# An antibody interface against a DUF4258 protein

The target is a DUF4258 domain-containing protein from Candidatus Hakubella thermalkaliphila. Its site spans helices, strands and connecting loops, mixing charged side chains with exposed tyrosines.

Target: MEEKVEFTKYVQLQMQEREINHEAVLDTLKSPGQILSGKKERKIAQKKLDRGGQKGLLRVIFEEGACAKVVITVYWTSKIEKYWR

Starting antibody Fv: VH: EVQLQESGPSLVKPSQTLSLTCSVTGDDISDDDWSWIRKFPGNKLEYMGYIDPEGKTTYHPSLKSRISITRDTSKNQHYLQLSSVTTEDTATYYCANDFFDYWGEGTLVTVSA VL: DIVLTQSPATLSVTPGDSVSLSCRASQSIDFELHWYQQKSHESPRLLIKYARLRASGIPSRFSGSGSGTDFTLSINSVETEDFGMYFCQQIWSLPLTFGGGTKLEIK

Modelled complex:
Amino acid sequence: MEEKVEFTKYVQLQMQEREINHEAVLDTLKSPGQILSGKKERKIAQKKLDRGGQKGLLRVIFEEGACAKVVITVYWTSKIEKYWR
Amino acid sequence: EVQLQESGPSLVKPSQTLSLTCSVTGDDISDDDWSWIRKFPGNKLEYMGYIDPEGKTTYHPSLKSRISITRDTSKNQHYLQLSSVTTEDTATYYCANDFFDYWGEGTLVTVSA
Amino acid sequence: DIVLTQSPATLSVTPGDSVSLSCRASQSIDFELHWYQQKSHESPRLLIKYARLRASGIPSRFSGSGSGTDFTLSINSVETEDFGMYFCQQIWSLPLTFGGGTKLEIK
Repeated sequence: MEEKVEFTKYVQLQMQEREINHEAVLDTLKSPGQILSGKKERKIAQKKLDRGGQKGLLRVIFEEGACAKVVITVYWTSKIEKYWR
Repeated sequence: EVQLQESGPSLVKPSQTLSLTCSVTGDDISDDDWSWIRKFPGNKLEYMGYIDPEGKTTYHPSLKSRISITRDTSKNQHYLQLSSVTTEDTATYYCANDFFDYWGEGTLVTVSA
Repeated sequence: DIVLTQSPATLSVTPGDSVSLSCRASQSIDFELHWYQQKSHESPRLLIKYARLRASGIPSRFSGSGSGTDFTLSINSVETEDFGMYFCQQIWSLPLTFGGGTKLEIK
């Protein structure tokens, strides 16, 4: 059984406001370009993703539980060089 | 390690503007959401609002007409302003990150004539 | 606004006892509840996230359970450093709200 990915109501509202689709977040978690360490127990899965002809990076901040990943926040940025390692 | 420290006047007169600074070390404030919370006498906690990495703010609806959260990324500080204060705004004020796993030490602000 | 009701208001125990603290929400908040400890003269310390996940550095004697409207923080074998205030917080909807707290004190 594959690991579950949980989205809080707040994160789902953020994704709608920021126009980030659910499948892009799941793809980034399943097949990330990079996984980086965040603060405390948070991790960052990030993947290059173009939006409307602009090059950018989808960043997914998450925490791993025993049976699930909990998505903490998501955002897209054109500032690839600031975050890409 | 990330550390937060509130600073500002401990006494403010009614009708004035309460102004506080949160100084952050160990993190770049442009990479996270930063919140203000206050604790009233009697142990009542109130979430006030936050500022996100792009500088966009979201406020508690009851405070929307009087609150301003701003930042200066070059100083790694964010700020709370609360206008037209009354004695009911007397509280200990905390800054925190949006995940609430880093908190400042808190600063007591008394509103008194 | 979502009201969180914590009970009991005060709980007196001897070190080594196991205790449970209750937080009830005025409407369903699914699993979106955090627990905090606050000792005298300290800022709040996050204990439990999303009803059941221990925050970084929190001892295994702390655990959380519940969903919907009824939530429990459990402390297995209370230690002397555990005495203080405990608050729950809902993160389901704005405005974010906190419970009134439970004081855990030595008997």

All structures and outcomes here come from a structural model: they are plausible predictions, not measurements. Numbering runs sequentially along each chain instead of following an antibody scheme. Antibody residues are marked heavy or light, and the rest belong to the target. Each mutant is built on and compared with the baseline, the best design so far.

## CDR-H2 and CDR-L3

Heavy K56->S shortens a CDR-H2 lysine that forms a salt bridge with target E17. The predicted result is parity with the baseline, which stays. Serine finds no lasting partner, so this particular bridge seems to add little.

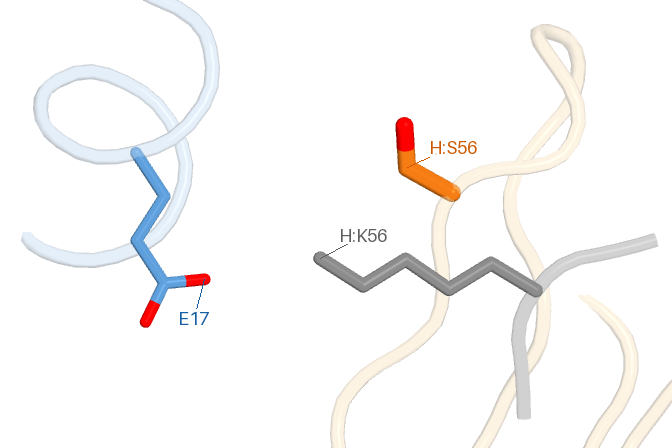
Heavy K56->S near target E17, with the old side chain gray, the new one orange and target residues blue. These views use one predicted model apiece and draw its polar contacts as dashes; some don't hold up in repeat predictions, and the text doesn't count them.

Heavy P53->M/light L96->W changes residues in CDR-H2 and CDR-L3 that make no consistent target contact. With both in place, predicted binding rises sharply, and this becomes the baseline. The methionine lies against Y75 and the tryptophan against Y10, while light F31 gains contact with E6. Covering the tyrosine rings probably helps, though neither mutation can be credited alone.

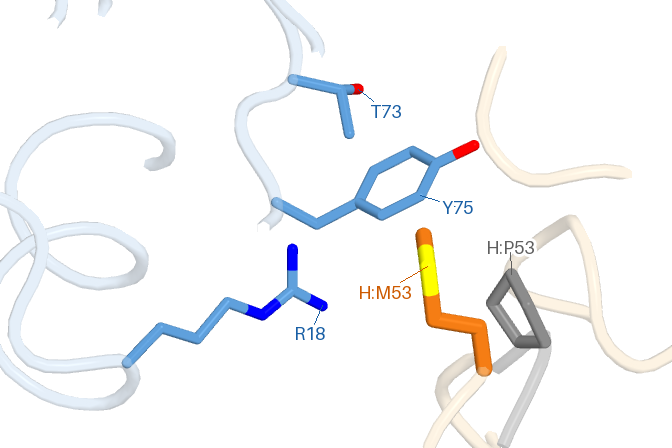
Heavy P53->M with target R18, T73 and Y75.

## The heavy loops and their neighbors

Heavy D31->N neutralizes a CDR-H1 aspartate that pairs with K82 and hydrogen-bonds to Y83. Under this mutation, predicted affinity goes down steeply, and the baseline stays. Asparagine only grazes those residues. Its shape is nearly the same, which suggests that the charge matters.

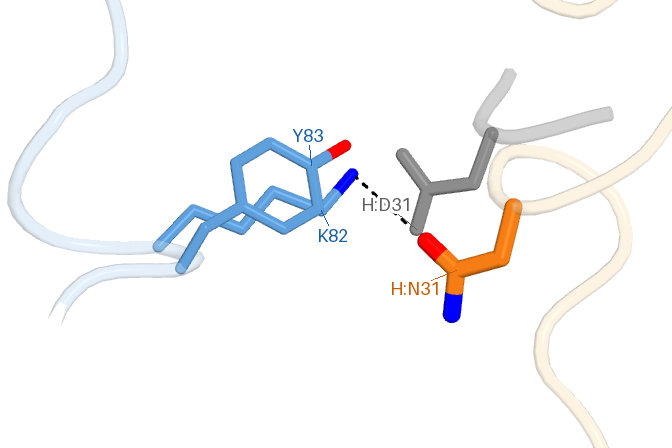
Heavy D31->N with target K82 and Y83.

Heavy Y102->E replaces a CDR-H3 ring resting against K39 and K40. The modelled interface binds about as well, so tyrosine stays. Glutamate loses K39 but forms a salt bridge with K40, apparently an even trade.

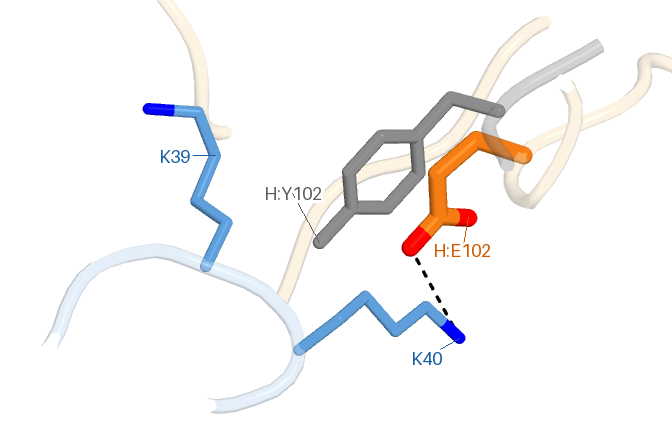
Heavy Y102->E with target K39 and K40.

Heavy D33->V removes a CDR-H1 hydrogen bond to Y10. For predicted binding it is harmful, and it is dropped. Valine makes no stable contact, and polar pairings shift around it. It cannot accept the tyrosine's hydroxyl hydrogen, a likely reason for the loss.

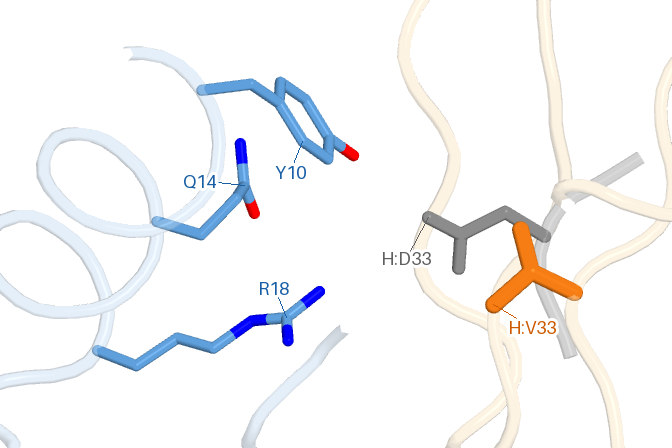
Heavy D33->V with target Y10, Q14 and R18.

Heavy Y50->W/light F31->I alters a CDR-H2 tyrosine that touches and hydrogen-bonds to Y10, and a CDR-L1 phenylalanine lying against E6 and V70. The computed result is a loss in binding, and the baseline stands. Tryptophan keeps the Y10 contact without the hydrogen bond, while isoleucine only brushes E6. Either could be responsible.

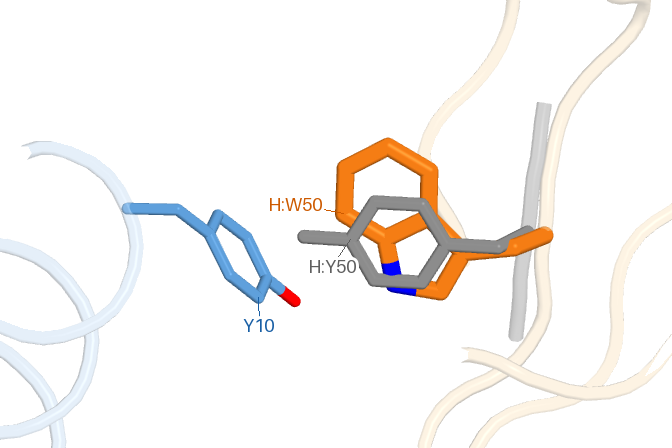
Heavy Y50->W with target Y10.

Heavy D31->W puts a bulky ring in place of the aspartate that holds K82 and Y83. Predicted binding falls a long way, and the mutant is discarded. The model cannot place this antibody reliably, so its contacts explain nothing. Like asparagine, though, tryptophan lacks the negative charge.

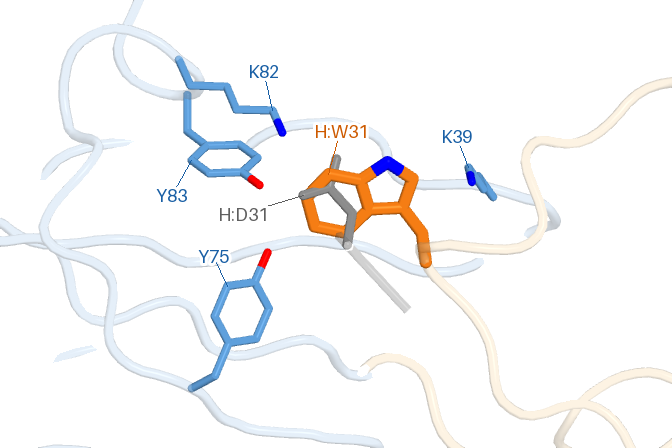
Heavy D31->W with target K39, Y75, K82 and Y83.

## The strand face

Heavy F99->Y/light K49->Y changes a CDR-H3 ring nestled against R42, I61 and I72, and a framework lysine paired with E63. Predicted affinity goes down, leaving the baseline unchanged. Heavy Y99 touches T73 in place of I61, and light Y49 trades the salt bridge for a hydrogen bond and contact with I72. Heavy Y50 also loses Y10, so the cost may come from a shifted pose that cannot be assigned to either mutation.

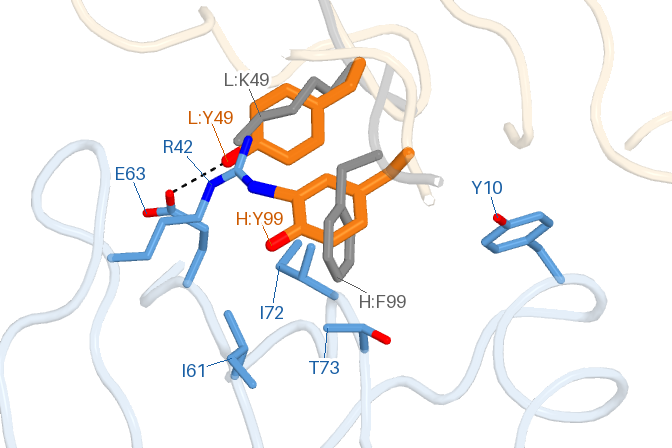
Heavy F99->Y/light K49->Y with target Y10, R42, I61, E63, I72 and T73, the old binder laid onto the new pose.

## Along the helices

Heavy D28->E lengthens a CDR-H1 acid paired with K82. The mutant is predicted to bind much the same and is not kept. The salt bridge survives, suggesting that the flexible lysine accommodates either length.

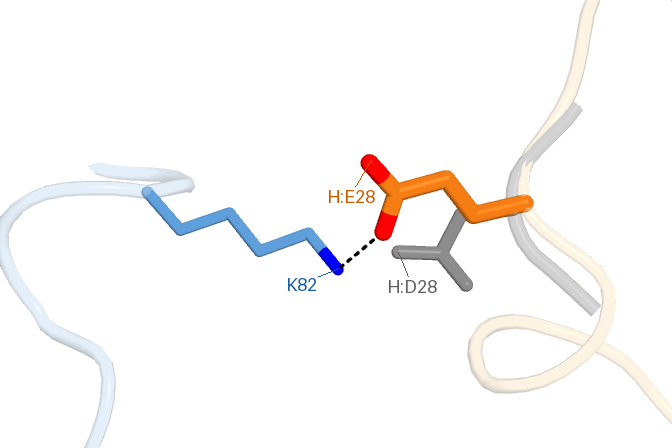
Heavy D28->E with target K82.

Heavy E54->F replaces a CDR-H2 glutamate that scarcely reaches R18. For predicted binding it is beneficial, and it joins the baseline. The ring settles against R18 and Y75, and heavy D52 gains a salt bridge to R18. Arginine's flat end and tyrosine's ring both suit an aromatic neighbor, which probably explains the gain.

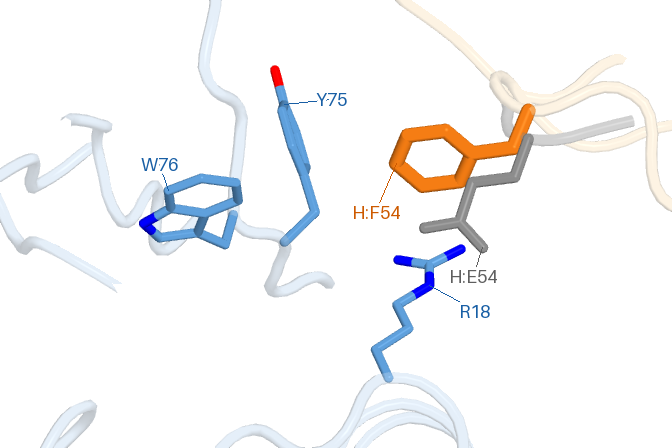
Heavy E54->F with target R18, Y75 and W76.

Light E32->N shortens and neutralizes a CDR-L1 residue that touches T8 and hydrogen-bonds to the K9 backbone. The prediction is weaker binding than the baseline, so glutamate stays. Asparagine hardly meets T8 and loses the backbone bond, which probably needs glutamate's reach or charge.

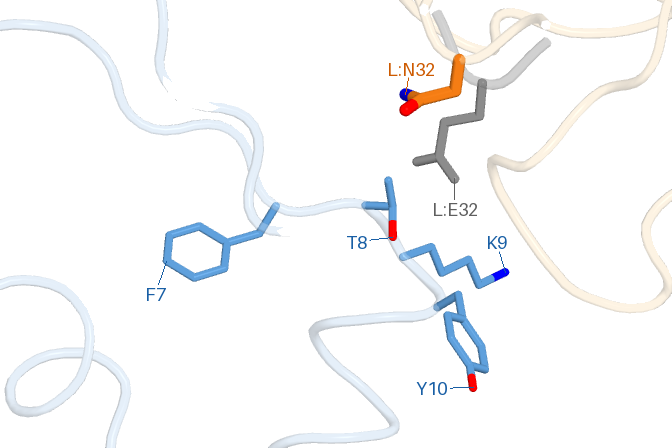
Light E32->N with target F7, T8, K9 and Y10.

Heavy T58->R lengthens a CDR-H2 residue with no regular target contact. With arginine in place, predicted binding rises, and the mutation is carried forward. It forms a salt bridge with E17. Since removing heavy K56's bridge to that glutamate changed little, the benefit may depend on arginine's placement or its broader charged end.

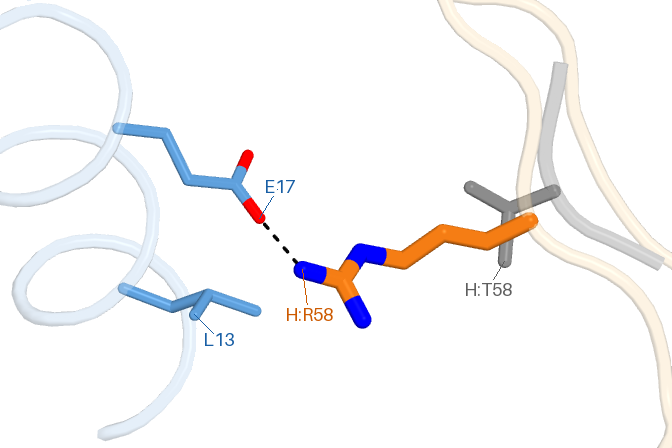
Heavy T58->R with target L13 and E17.

Light W92->Y shrinks a CDR-L3 ring lying along K9. Predicted affinity holds steady, and tryptophan is retained. Tyrosine keeps the contact, so either ring seems sufficient to cover the lysine's hydrocarbon stem.

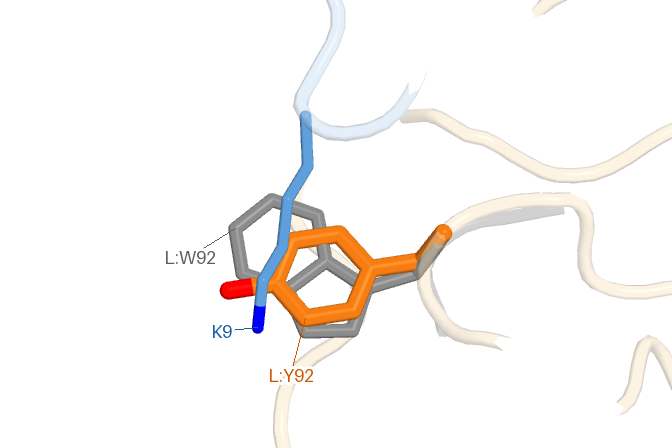
Light W92->Y with target K9.

## CDR-H3 and the light loops

Heavy D98->V replaces a CDR-H3 aspartate in faint contact with T73. The modelled interface binds better, making this the new baseline. Valine and neighboring heavy F99 both now touch Y10, while heavy Y50 moves its hydrogen bond from Y10 to Q14. Swapping a poorly partnered charge for a nonpolar group beside the ring plausibly accounts for the gain.

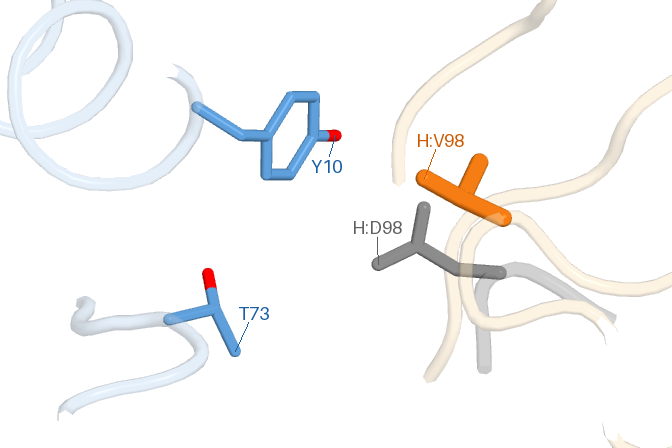
Heavy D98->V with target Y10 and T73.

Light L53->H changes a CDR-L2 residue that skims E63 and G65. For predicted binding it makes little difference, and leucine stays. Histidine only brushes G65, so the position appears peripheral.

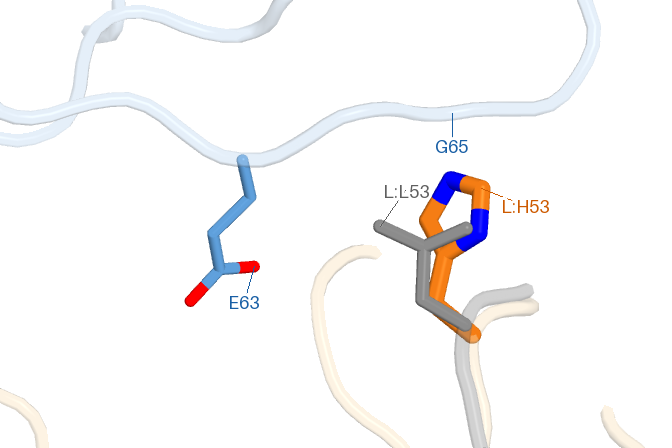
Light L53->H with target E63 and G65.

Light E32->I puts a nonpolar residue where glutamate touches T8 and K9 and bonds to the K9 backbone. The computed outcome is a loss in binding, and the baseline remains. Isoleucine keeps T8 but cannot make that hydrogen bond, and several heavy-chain polar contacts lapse. Asparagine lost the same backbone bond, making it the likely common cause.

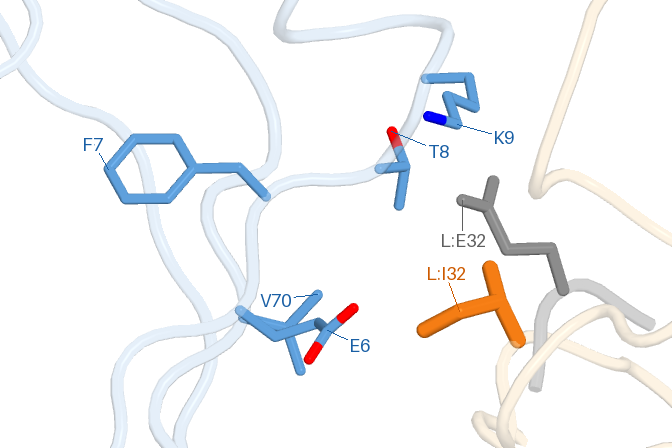
Light E32->I with target E6, F7, T8, K9 and V70.

## CDR-H2 beside Y75

Heavy M53->Y replaces the methionine resting against Y75. With tyrosine in place, predicted binding falls, so methionine stays. The ring touches both Y75 and R18, and these contacts do not explain the loss. A flexible chain may simply fit better beside heavy F54.

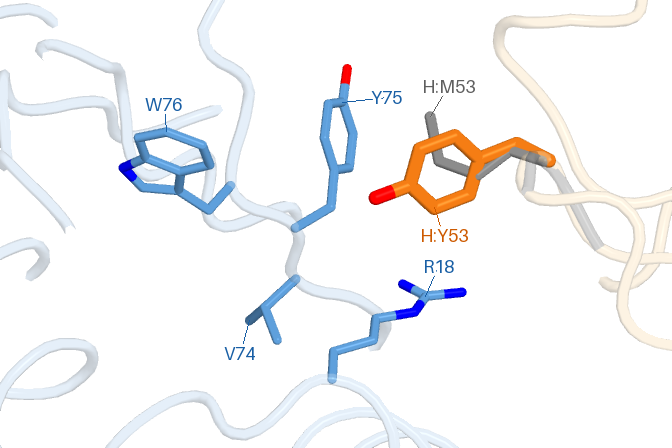
Heavy M53->Y with target R18, V74, Y75 and W76.

## The whole interface

The best design carries heavy P53->M/E54->F/T58->R/D98->V and light L96->W. It is predicted to bind far better than the starting antibody, with a confidently modelled interface.

Final antibody Fv: VH: EVQLQESGPSLVKPSQTLSLTCSVTGDDISDDDWSWIRKFPGNKLEYMGYIDMFGKTRYHPSLKSRISITRDTSKNQHYLQLSSVTTEDTATYYCANVFFDYWGEGTLVTVSA VL: DIVLTQSPATLSVTPGDSVSLSCRASQSIDFELHWYQQKSHESPRLLIKYARLRASGIPSRFSGSGSGTDFTLSINSVETEDFGMYFCQQIWSLPWTFGGGTKLEIK

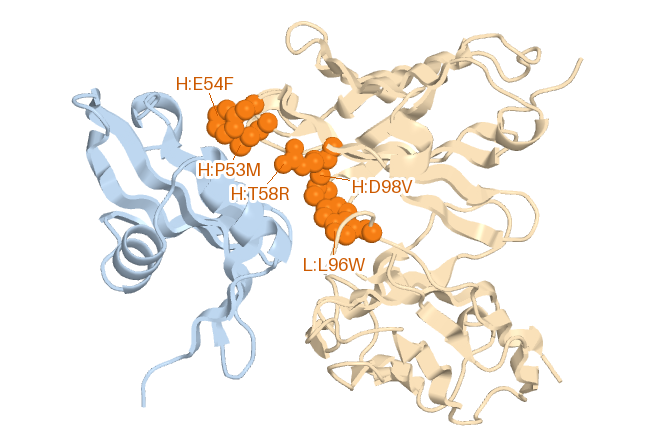
The whole final complex, with the target pale blue, the antibody pale orange and side chains that differ from the start as orange spheres.

The predictions favor nonpolar cover for the target's Y10 and Y75. Around Y10, that means heavy V98 and F99 and light W96, with heavy Y50 alongside and heavy D33 accepting a hydrogen bond. At Y75 and R18, it means a flexible methionine at heavy 53 and an aromatic ring at heavy 54. Heavy F99 also covers the strand face near R42 and I72.

The favored polar anchors are aspartate at heavy 31 for K82 and Y83, glutamate at light 32 for the K9 backbone, and arginine at heavy 58 for E17. Heavy 28, 56 and 102 and light 53 and 92 tolerate the substitutions tried.

The predictions argue against neutralizing heavy D31, heavy D33 or light E32, and against tyrosine at heavy 53. They also disfavor heavy Y50->W/light F31->I and heavy F99->Y/light K49->Y as pairs. The acids that give way profitably, heavy E54 and D98, are those that hardly engage the target, so check what a charge is doing before replacing it.